Notebook: substitutions in a 90-residue minibinder against a MazF-like toxin

The target is a PemK-like, MazF-like toxin of a type II toxin-antitoxin system from Mucilaginibacter; the sequence may be one domain of it.

Target sequence: MSFKEGHIVALNFEMPNDGSYLEHPAVIISCDEVYSKDKCYVCVMISGTEQTDRFSFKLDSTMYEKPHIGKKSQVRCHLILYVLEKYILDLQPFNKLTPQAMERLIAHINDATFDAA

Starting binder design: MSIKEKLDEYFARAQFLIDEADRANERVANGEITEEEAEALIKEYVKLIYEAADNAEATYKEGGEDYLTEEQFEKIVNSLRAQAWNYENV

A model of the two together, with the target as the first chain:
Amino acid sequence: MSFKEGHIVALNFEMPNDGSYLEHPAVIISCDEVYSKDKCYVCVMISGTEQTDRFSFKLDSTMYEKPHIGKKSQVRCHLILYVLEKYILDLQPFNKLTPQAMERLIAHINDATFDAA
Amino acid sequence: MSIKEKLDEYFARAQFLIDEADRANERVANGEITEEEAEALIKEYVKLIYEAADNAEATYKEGGEDYLTEEQFEKIVNSLRAQAWNYENV
């Protein structure tokens, strides 16, 4: 099964030196063609920290397709990464950002990370 | 119970708890319980999901390869743990 733009997943990287895992939540921002061409995704990291800067996109309960009132998280808009499918731990996405939230997120990435202003 | 039946029971238990965590969030959104009540429930559900995954691993080592390859088993368990982990971290 392929994941879609807006899906929230848990990423895992196996550390080559000691076999430990680095787990991190992320949102998929790439379109279907990225997956069809290279079996990968472009993701942006989610963090549970409260400290904010220009790269923060704060998430609230209204932004999730499935109600979620957990940790107050932010998308770290500068932490963009390429991810092979095998590094996604989930068989099904944890949740999905609404189309409106995704539109705002992409705008923030352009504005903050790529200095599109 | 057979190893297959035990594994299937742990997988079903973990999935049930994941669904209950989702329902707790829905109940908060509907005004039926408080955020604090849901957080307490979800915290307990997360603990039980990890326990089910740990029990599934122990059961698999008793001879589960006749039912699931190691790769198939790891994918299922990793996904269950990832769901619980996301409730803790998202």
């Amino acid at each position: 099964m392929s994941f879609k733009e807006g899906h929230i997943v848990a990423l895992n990287f196996e550390m080559p030196n000691d076999g430990s895992y680095l787990e991190h939540p992320a949102v998929i921002i790439s379109c279907d063609e990225v997956y069809s061409k290279d079996k990968c995704y472009v993701c942006v990291m989610i963090s549970g920290t409260e400290q904010t800067d220009r790269f923060s996109f704060k998430l609230d309960s209204t932004m999730y397709e499935k109600p979620h009132i957990g940790k107050k998280s932010q998308v770290r808009c500068h932490l963009i990464l390429y991810v092979l499918e095998k590094y996604i731990l989930d068989l099904q996405p944890f949740n999905k950002l609404t189309p409106q939230a995704m539109e705002r997120l992409i705008a923030h990435i352009n504005d903050a990370t790529f200095d599109a202003a | 119970m057979s190893i297959k039946e035990k594994l299937d029971e742990y997988f079903a238990r973990a999935q049930f708890l994941i669904d209950e965590a989702d329902r707790a969030n829905e109940r908060v959104a509907n005004g039926e319980i408080t955020e604090e009540e849901a957080e307490a429930l979800i915290k307990e559900y997360v603990k039980l999901i990890y326990e089910a995954a740990d029990n599934a691993e122990a059961t698999y080592k008793e001879g589960g390869e006749d039912y699931l390859t190691e790769e198939q088993f790891e994918k299922i368990v990793n996904s269950l743990r990832a769901q619980a982990w996301n409730y803790e971290n998202v």

All structures and binding effects described here are computed predictions, not laboratory measurements.

1. The first mutant carries histidine in place of Ser79 and glutamate in place of Ala82, both on the binder's helix 3. Predicted affinity decreases, and the starting design remains the best design so far. Ser79 packs against the target's Asp90 and Leu91 and has a side-chain hydrogen bond with the backbone of Leu91. His79 keeps all of this and also reaches Gln92. Ala82 rests on Leu89; Glu82 still does, but extends to Ala10 and Glu23. Placing a negative charge near the target's negative Glu23 is a likely cost.

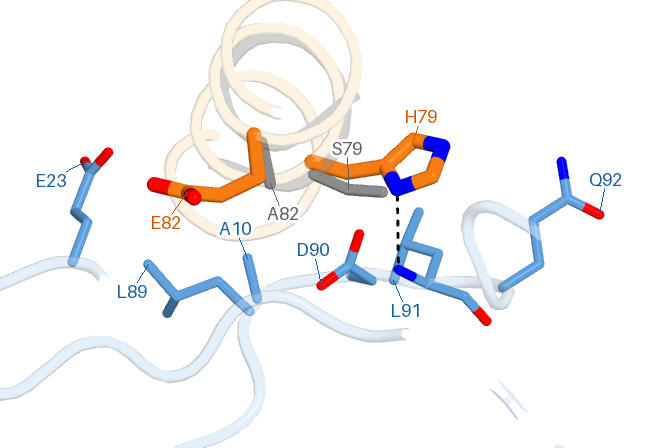
Histidine in place of Ser79 and glutamate in place of Ala82, near the target's Glu23, Leu89, Asp90 and Leu91 (old side chains gray, new ones orange, target residues blue). The close-ups each come from a single predicted structure, whose polar contacts are dashed; the text counts only contacts that most of the models share.

2. This mutant combines leucine in place of Ala29 on helix 1, isoleucine in place of Glu39 on helix 2 and phenylalanine in place of Tyr87 on helix 3. The predicted effect is positive, and the mutant becomes the best design so far. Ala29 and Leu29 both pack on the target's Pro67, and Tyr87 and Phe87 both pack on its Phe94. Glu39 makes only marginal contact with Ile69, and Ile39 has no lasting contact. The larger nonpolar side chain at 29 may help against Pro67, but the three substitutions are not separated.

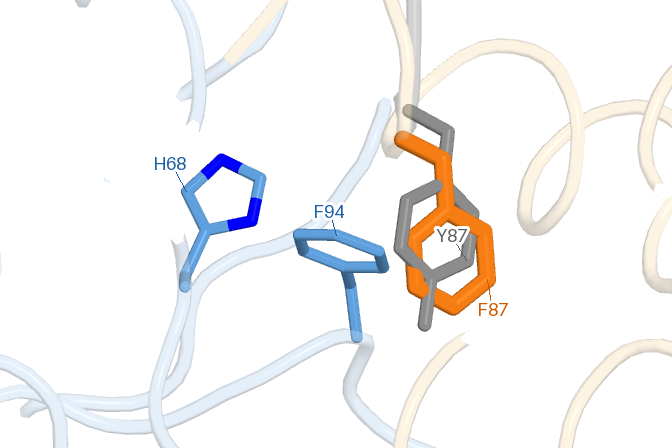
Phenylalanine in place of Tyr87, beside the target's His68 and Phe94.

3. Two helix 3 substitutions come next: phenylalanine in place of Trp85 and arginine in place of Phe87. The calculation favors the pair, which is carried forward as the best design so far. Trp85 packs on the target's Ala10, Glu23, His24 and Pro25; Phe85 keeps all but Ala10. Arg87 still packs on Phe94, though it sits near the like-charged Lys66. Nearby, the binder's Asn86 gains a side-chain hydrogen bond with the backbone of Val9. A smaller aromatic ring seems to be enough at 85, although the pair cannot be split.

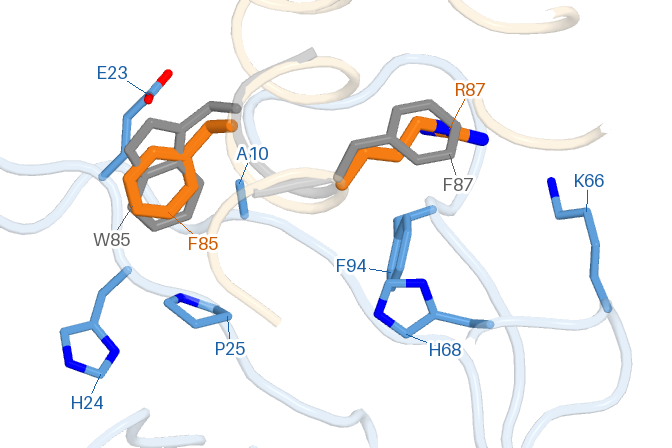
Phenylalanine in place of Trp85 and arginine in place of Phe87, near the target's Glu23, His24, Pro25, Lys66 and Phe94.

4. Here tyrosine stands in place of Gln83 and phenylalanine in place of Asn86, again on helix 3. Predicted affinity decreases sharply; the best design so far is unchanged. Gln83 has hydrogen bonds with the target's Asp90 and with the backbone of Gln92, and Tyr83 replaces both with packing on Phe94. Phe86 loses Asn86's hydrogen bond with the backbone of Val9 but spreads over Ile8, Val9, Ala10, Pro25 and Phe94. The added nonpolar contact apparently does not repay the lost polar ones.

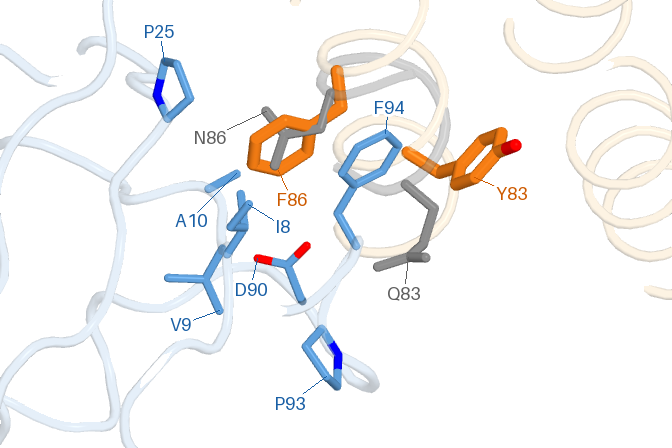
Phenylalanine in place of Asn86 and tyrosine in place of Gln83, near the target's Val9, Pro25, Asp90 and Phe94.

5. The substitutions are glutamate in place of Lys4 on helix 1 and serine in place of Ala82 on helix 3. The mutant is strongly disfavored by the calculation, and the best design so far stays in place. Neither Lys4 nor Glu4 has a lasting contact with the target. Ala82 packs on Leu89 and Asp90, whereas Ser82 trades that packing for a hydrogen bond with Asp90. Asn86 also loses its bond with the backbone of Val9. Exchanging nonpolar contact for a polar one may contribute, but these changes look too small to explain so large a drop.

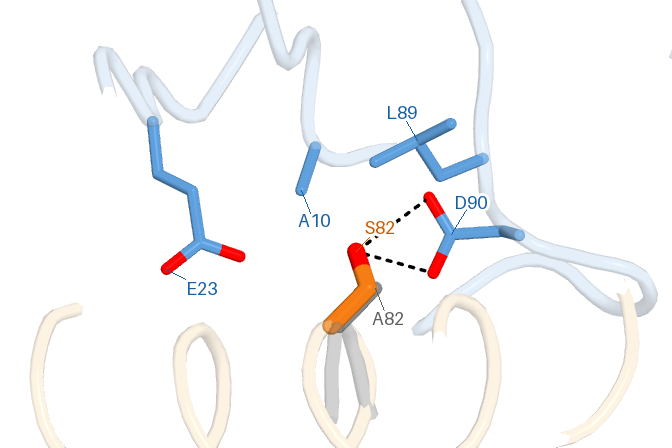
Serine in place of Ala82, near the target's Leu89 and Asp90.

6. This mutant has leucine in place of Glu35 on helix 2 and leucine in place of Gln83 on helix 3. The predicted effect is negative, so the best design so far does not change. Leu35 packs on the target's Ile69 just as Glu35 does. At 83 the difference is clearer: Gln83's hydrogen bonds with Asp90 and the backbone of Gln92 disappear, leaving Leu83 only packing on Gln92. A nonpolar side chain cannot replace those bonds, which probably matters here.

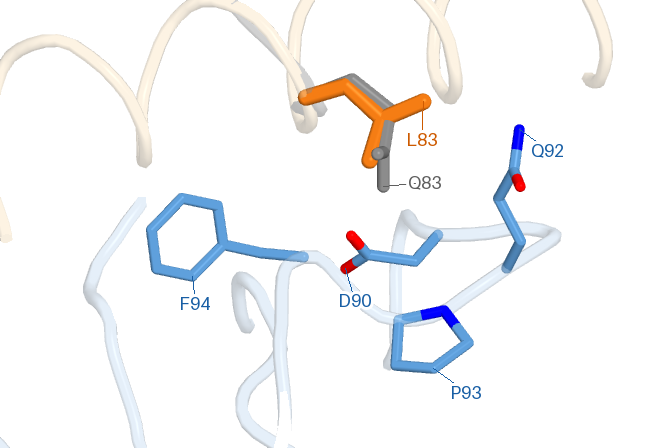
Leucine in place of Gln83, near the target's Asp90, Gln92 and Phe94.

7. Three substitutions are made together: aspartate in place of Glu26 and isoleucine in place of Val28, both on helix 1, and arginine in place of Lys75 on helix 3. Predicted affinity decreases, and the best design so far is retained. Glu26 packs on the target's Pro67, while the shorter Asp26 only grazes it. Val28 and Ile28 both pack on Ile69. Lys75 and Arg75 each make slight contact around Leu89 and Leu91. The weakened contact at 26 is the most visible loss, but it is not isolated.

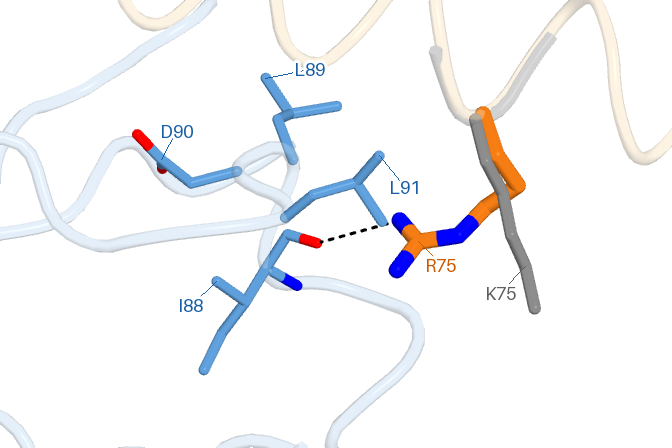
Arginine in place of Lys75, near the target's Leu89, Asp90 and Leu91.

8. The set is glutamine in place of Glu26 on helix 1, arginine in place of Glu35 on helix 2 and glutamate in place of Phe85 on helix 3. Predicted affinity falls sharply, leaving the best design so far as it was. Before the change, Glu26 packs on the target's Pro67, Glu35 on Ile69, and Phe85 on Glu23, His24 and Pro25. The model gives no reliable placement for the mutant, so its new contacts cannot be read. A plausible factor is the negative charge of Glu85 where an aromatic ring had been, close to the target's Glu23.

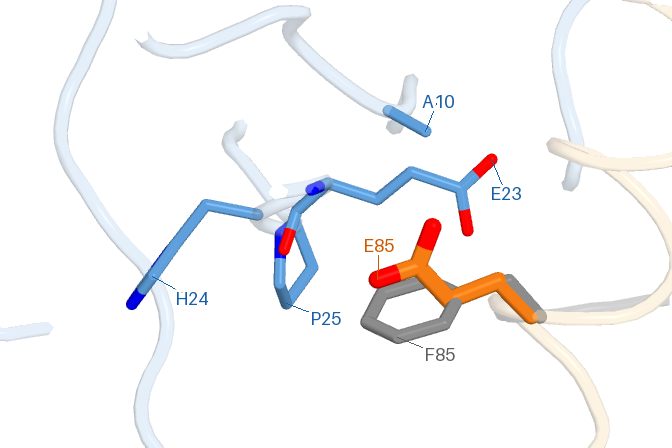
Glutamate in place of Phe85, laid onto the earlier design's pose, near the target's Glu23, His24 and Pro25.

9. Glutamine goes in place of Asn25 on helix 1, and glycine in place of Ile76 on helix 3. The calculation strongly disfavors this mutant, and the best design so far carries on. Asn25 packs on the target's Pro67 and His68 and has a side-chain hydrogen bond with the backbone of Ile69. Gln25 keeps these contacts, adds packing on Ile69 and gains a hydrogen bond with His68. Ile76 and Gly76 both make only slight contact with Leu91. The contacts do not explain the result.

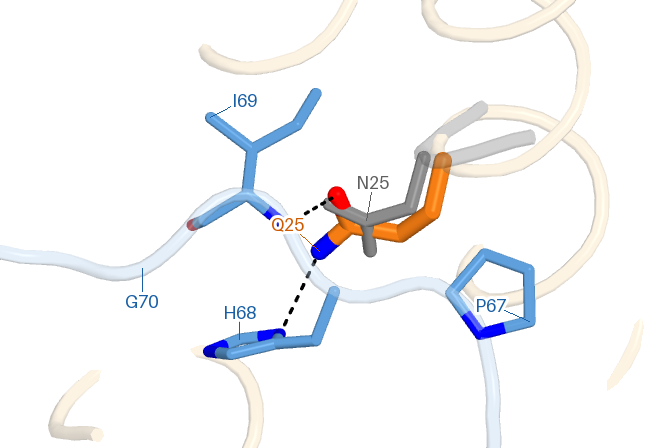
Glutamine in place of Asn25, near the target's Pro67, His68 and Ile69.

10. The next mutant bears isoleucine in place of Leu29 on helix 1 and glutamine in place of Ala82 on helix 3. The predicted effect is strongly negative, and the best design so far still stands. Leu29 packs on the target's Pro67 and Ile69, and Ala82 on Leu89 and Asp90. With no dependable pose for the mutant, what replaces these contacts is unknown. Putting a larger, polar side chain at 82, against Leu89, may be part of the problem.

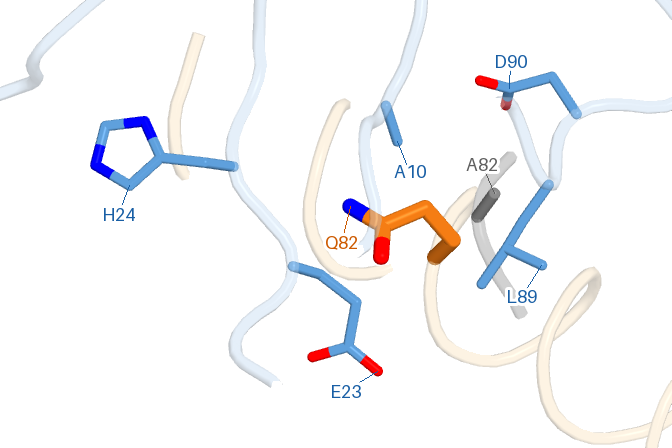
Glutamine in place of Ala82, near the target's Glu23, Leu89 and Asp90.

11. On helix 3, glutamine is placed in place of Asn78 and methionine in place of Arg81. Predicted affinity decreases; the mutant is not carried forward. Asn78 makes slight contact with the target's Leu89, and the longer Gln78 packs on it more fully. Arg81 lies at the edge of Glu23, while Met81 has no lasting contact. Losing a positive charge near the negative Glu23 may outweigh the gain at 78, though the two effects are not separated.

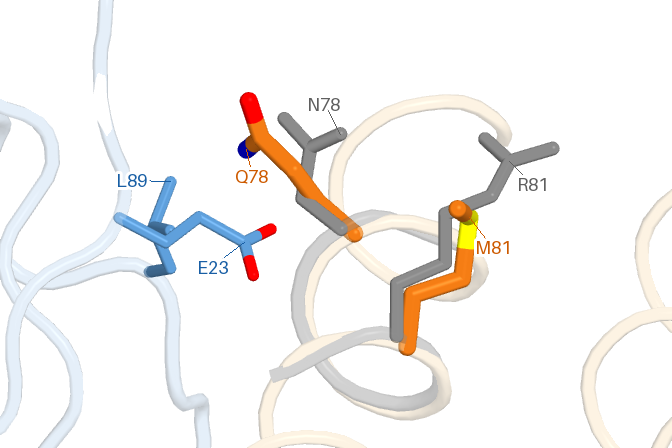
Glutamine in place of Asn78 and methionine in place of Arg81, near the target's Glu23 and Leu89.

12. This mutant pairs arginine in place of Glu35 on helix 2 with asparagine in place of Phe85 on helix 3. It is strongly disfavored by the calculation, and the best design so far is kept. Glu35 packs on the target's Ile69, and Phe85 on Glu23, His24 and Pro25. Again the mutant has no pose firm enough to describe. Asn85 is smaller and polar, so it probably cannot replace the aromatic packing on Pro25, but Arg35 may share the blame.

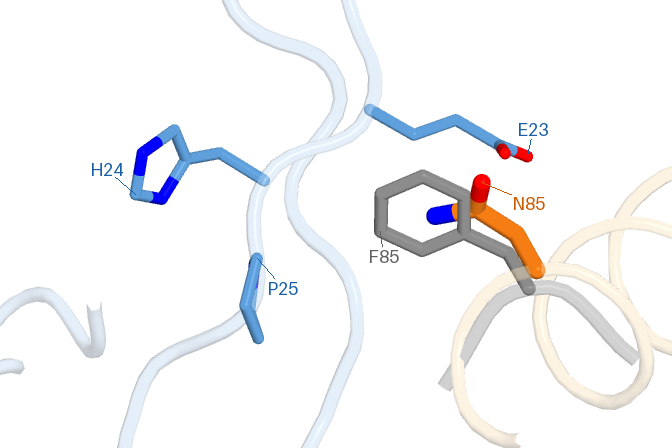
Asparagine in place of Phe85, laid onto the earlier design's pose, near the target's Glu23, His24 and Pro25.

13. Methionine in place of Leu29 on helix 1, phenylalanine in place of Tyr50 on helix 2 and threonine in place of Ser79 on helix 3 form the next mutant. Predicted affinity decreases by a large margin, and the best design so far holds. Leu29 packs on the target's Pro67 and Ile69; Met29 keeps Pro67 but exchanges Ile69 for Ser61. Tyr50's slight contact with Glu23 vanishes in Phe50. Thr79 retains Ser79's contacts and adds a side-chain hydrogen bond with the backbone of Leu89. Losing the nonpolar contact with Ile69 may hurt, but it is only one of several changes.

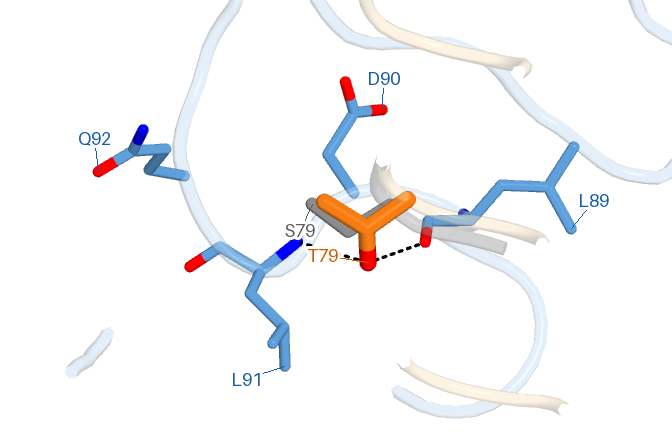
Threonine in place of Ser79, near the target's Leu89, Asp90 and Leu91.

14. Glutamate is placed in place of Ile39 on helix 2, and serine in place of Asn86 on helix 3. The predicted effect is positive, making this mutant the best design so far. Ile39 has no lasting contact, whereas Glu39 forms a salt bridge with the target's Lys71. Ser86 gives up Asn86's hydrogen bond with the backbone of Val9 but still packs on Phe94. The new pairing of opposite charges is a reasonable source of the gain, though the substitutions were not tried apart.

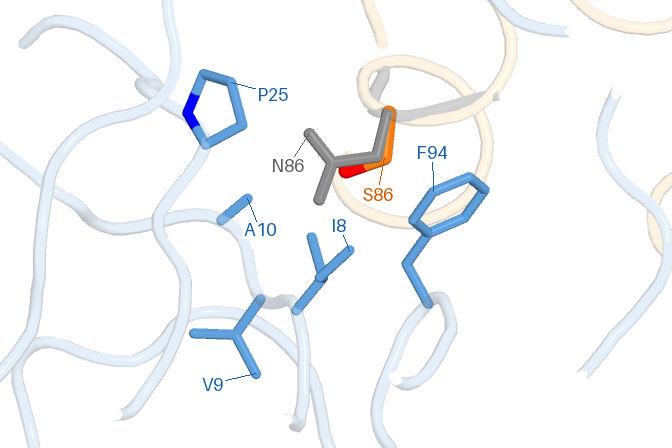
Serine in place of Asn86, near the target's Val9, Pro25 and Phe94.

15. Valine in place of Gln83 and lysine in place of Arg87 are both on helix 3. Predicted affinity decreases, and the best design so far is unaltered. Val83 loses Gln83's hydrogen bonds with the target's Asp90 and the backbone of Gln92, keeping only a faint touch on Phe94. Lys87 packs on Phe94 as Arg87 does. Ser79 also loses its hydrogen bond with the backbone of Leu91. The missing polar contacts are the likeliest cause.

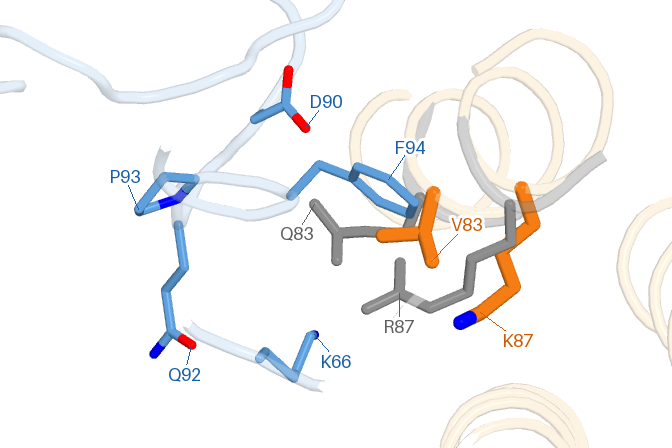
Lysine in place of Arg87 and valine in place of Gln83, near the target's Lys66, Asp90, Gln92 and Phe94.

16. The mutant has glutamate in place of Ala40 on helix 2 and isoleucine in place of Val90 in the C-terminal loop. Predicted affinity is essentially unchanged, and the mutant is not carried forward. Neither Ala40 nor Glu40 has a lasting contact. Val90 packs on the target's Pro25, Tyr64 and Phe94; Ile90 loses only Tyr64. The backbone hydrogen bonds of residue 90 with Lys71 and Ser73 persist, in keeping with so small a change.

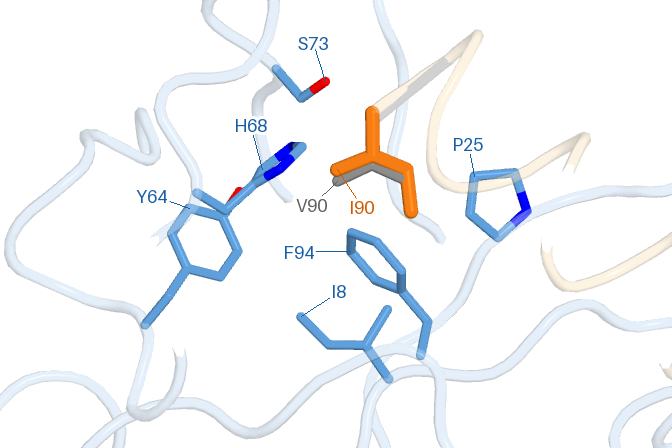
Isoleucine in place of Val90, near the target's Pro25, Tyr64, Ser73 and Phe94.

The overall best is the mutant from paragraph 14, with predicted affinity far above that of the starting design. It differs from the start by Leu29, Phe85, Ser86 and Arg87; residue 39 is glutamate, as it was at the outset.

Final binder design: MSIKEKLDEYFARAQFLIDEADRANERVLNGEITEEEAEALIKEYVKLIYEAADNAEATYKEGGEDYLTEEQFEKIVNSLRAQAFSRENV

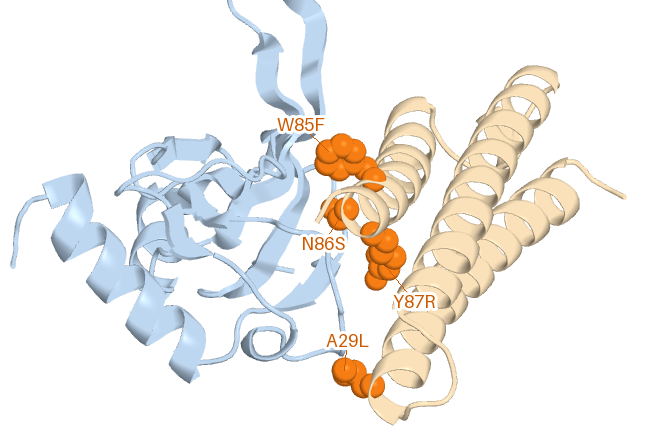
The whole final complex, with the target pale blue, the binder pale orange and the side chains that differ from the start shown as orange spheres.

What this target wants from a binder

The predictions favor a helix 3 that combines polar and nonpolar contacts. Gln83 is the most consistent case: tyrosine, leucine and valine each remove its hydrogen bonds with the target's Asp90 and Gln92, and every mutant containing one of them ranks lower, though always alongside another substitution. At 85, an aromatic side chain suits the patch of Glu23, His24 and Pro25. Phenylalanine appears in a favored pair, while glutamate and asparagine appear in strongly disfavored mutants that also change Glu35.

At 82, small, nonpolar alanine is the safest choice against Leu89; glutamate, serine and glutamine all occur in disfavored mutants. Ser79 is best kept, since neither histidine nor threonine comes with a gain. At 86, serine is acceptable and bulky phenylalanine is doubtful. At 87, arginine is compatible with packing on Phe94 despite the nearby Lys66.

On helix 1, leucine at 29 fits the nonpolar surface of Pro67 and Ile69 better than isoleucine or methionine appears to, and Asn25 is worth keeping even though the contacts do not show why. On helix 2, glutamate at 39 can pair with Lys71. In the C-terminal loop, valine and isoleucine at 90 look interchangeable.

The main things to avoid are losing the polar contacts of Gln83, placing negative charge near Glu23, and assuming that more contact means stronger predicted binding. Most of these lessons come from combined substitutions, so they are leanings rather than rules.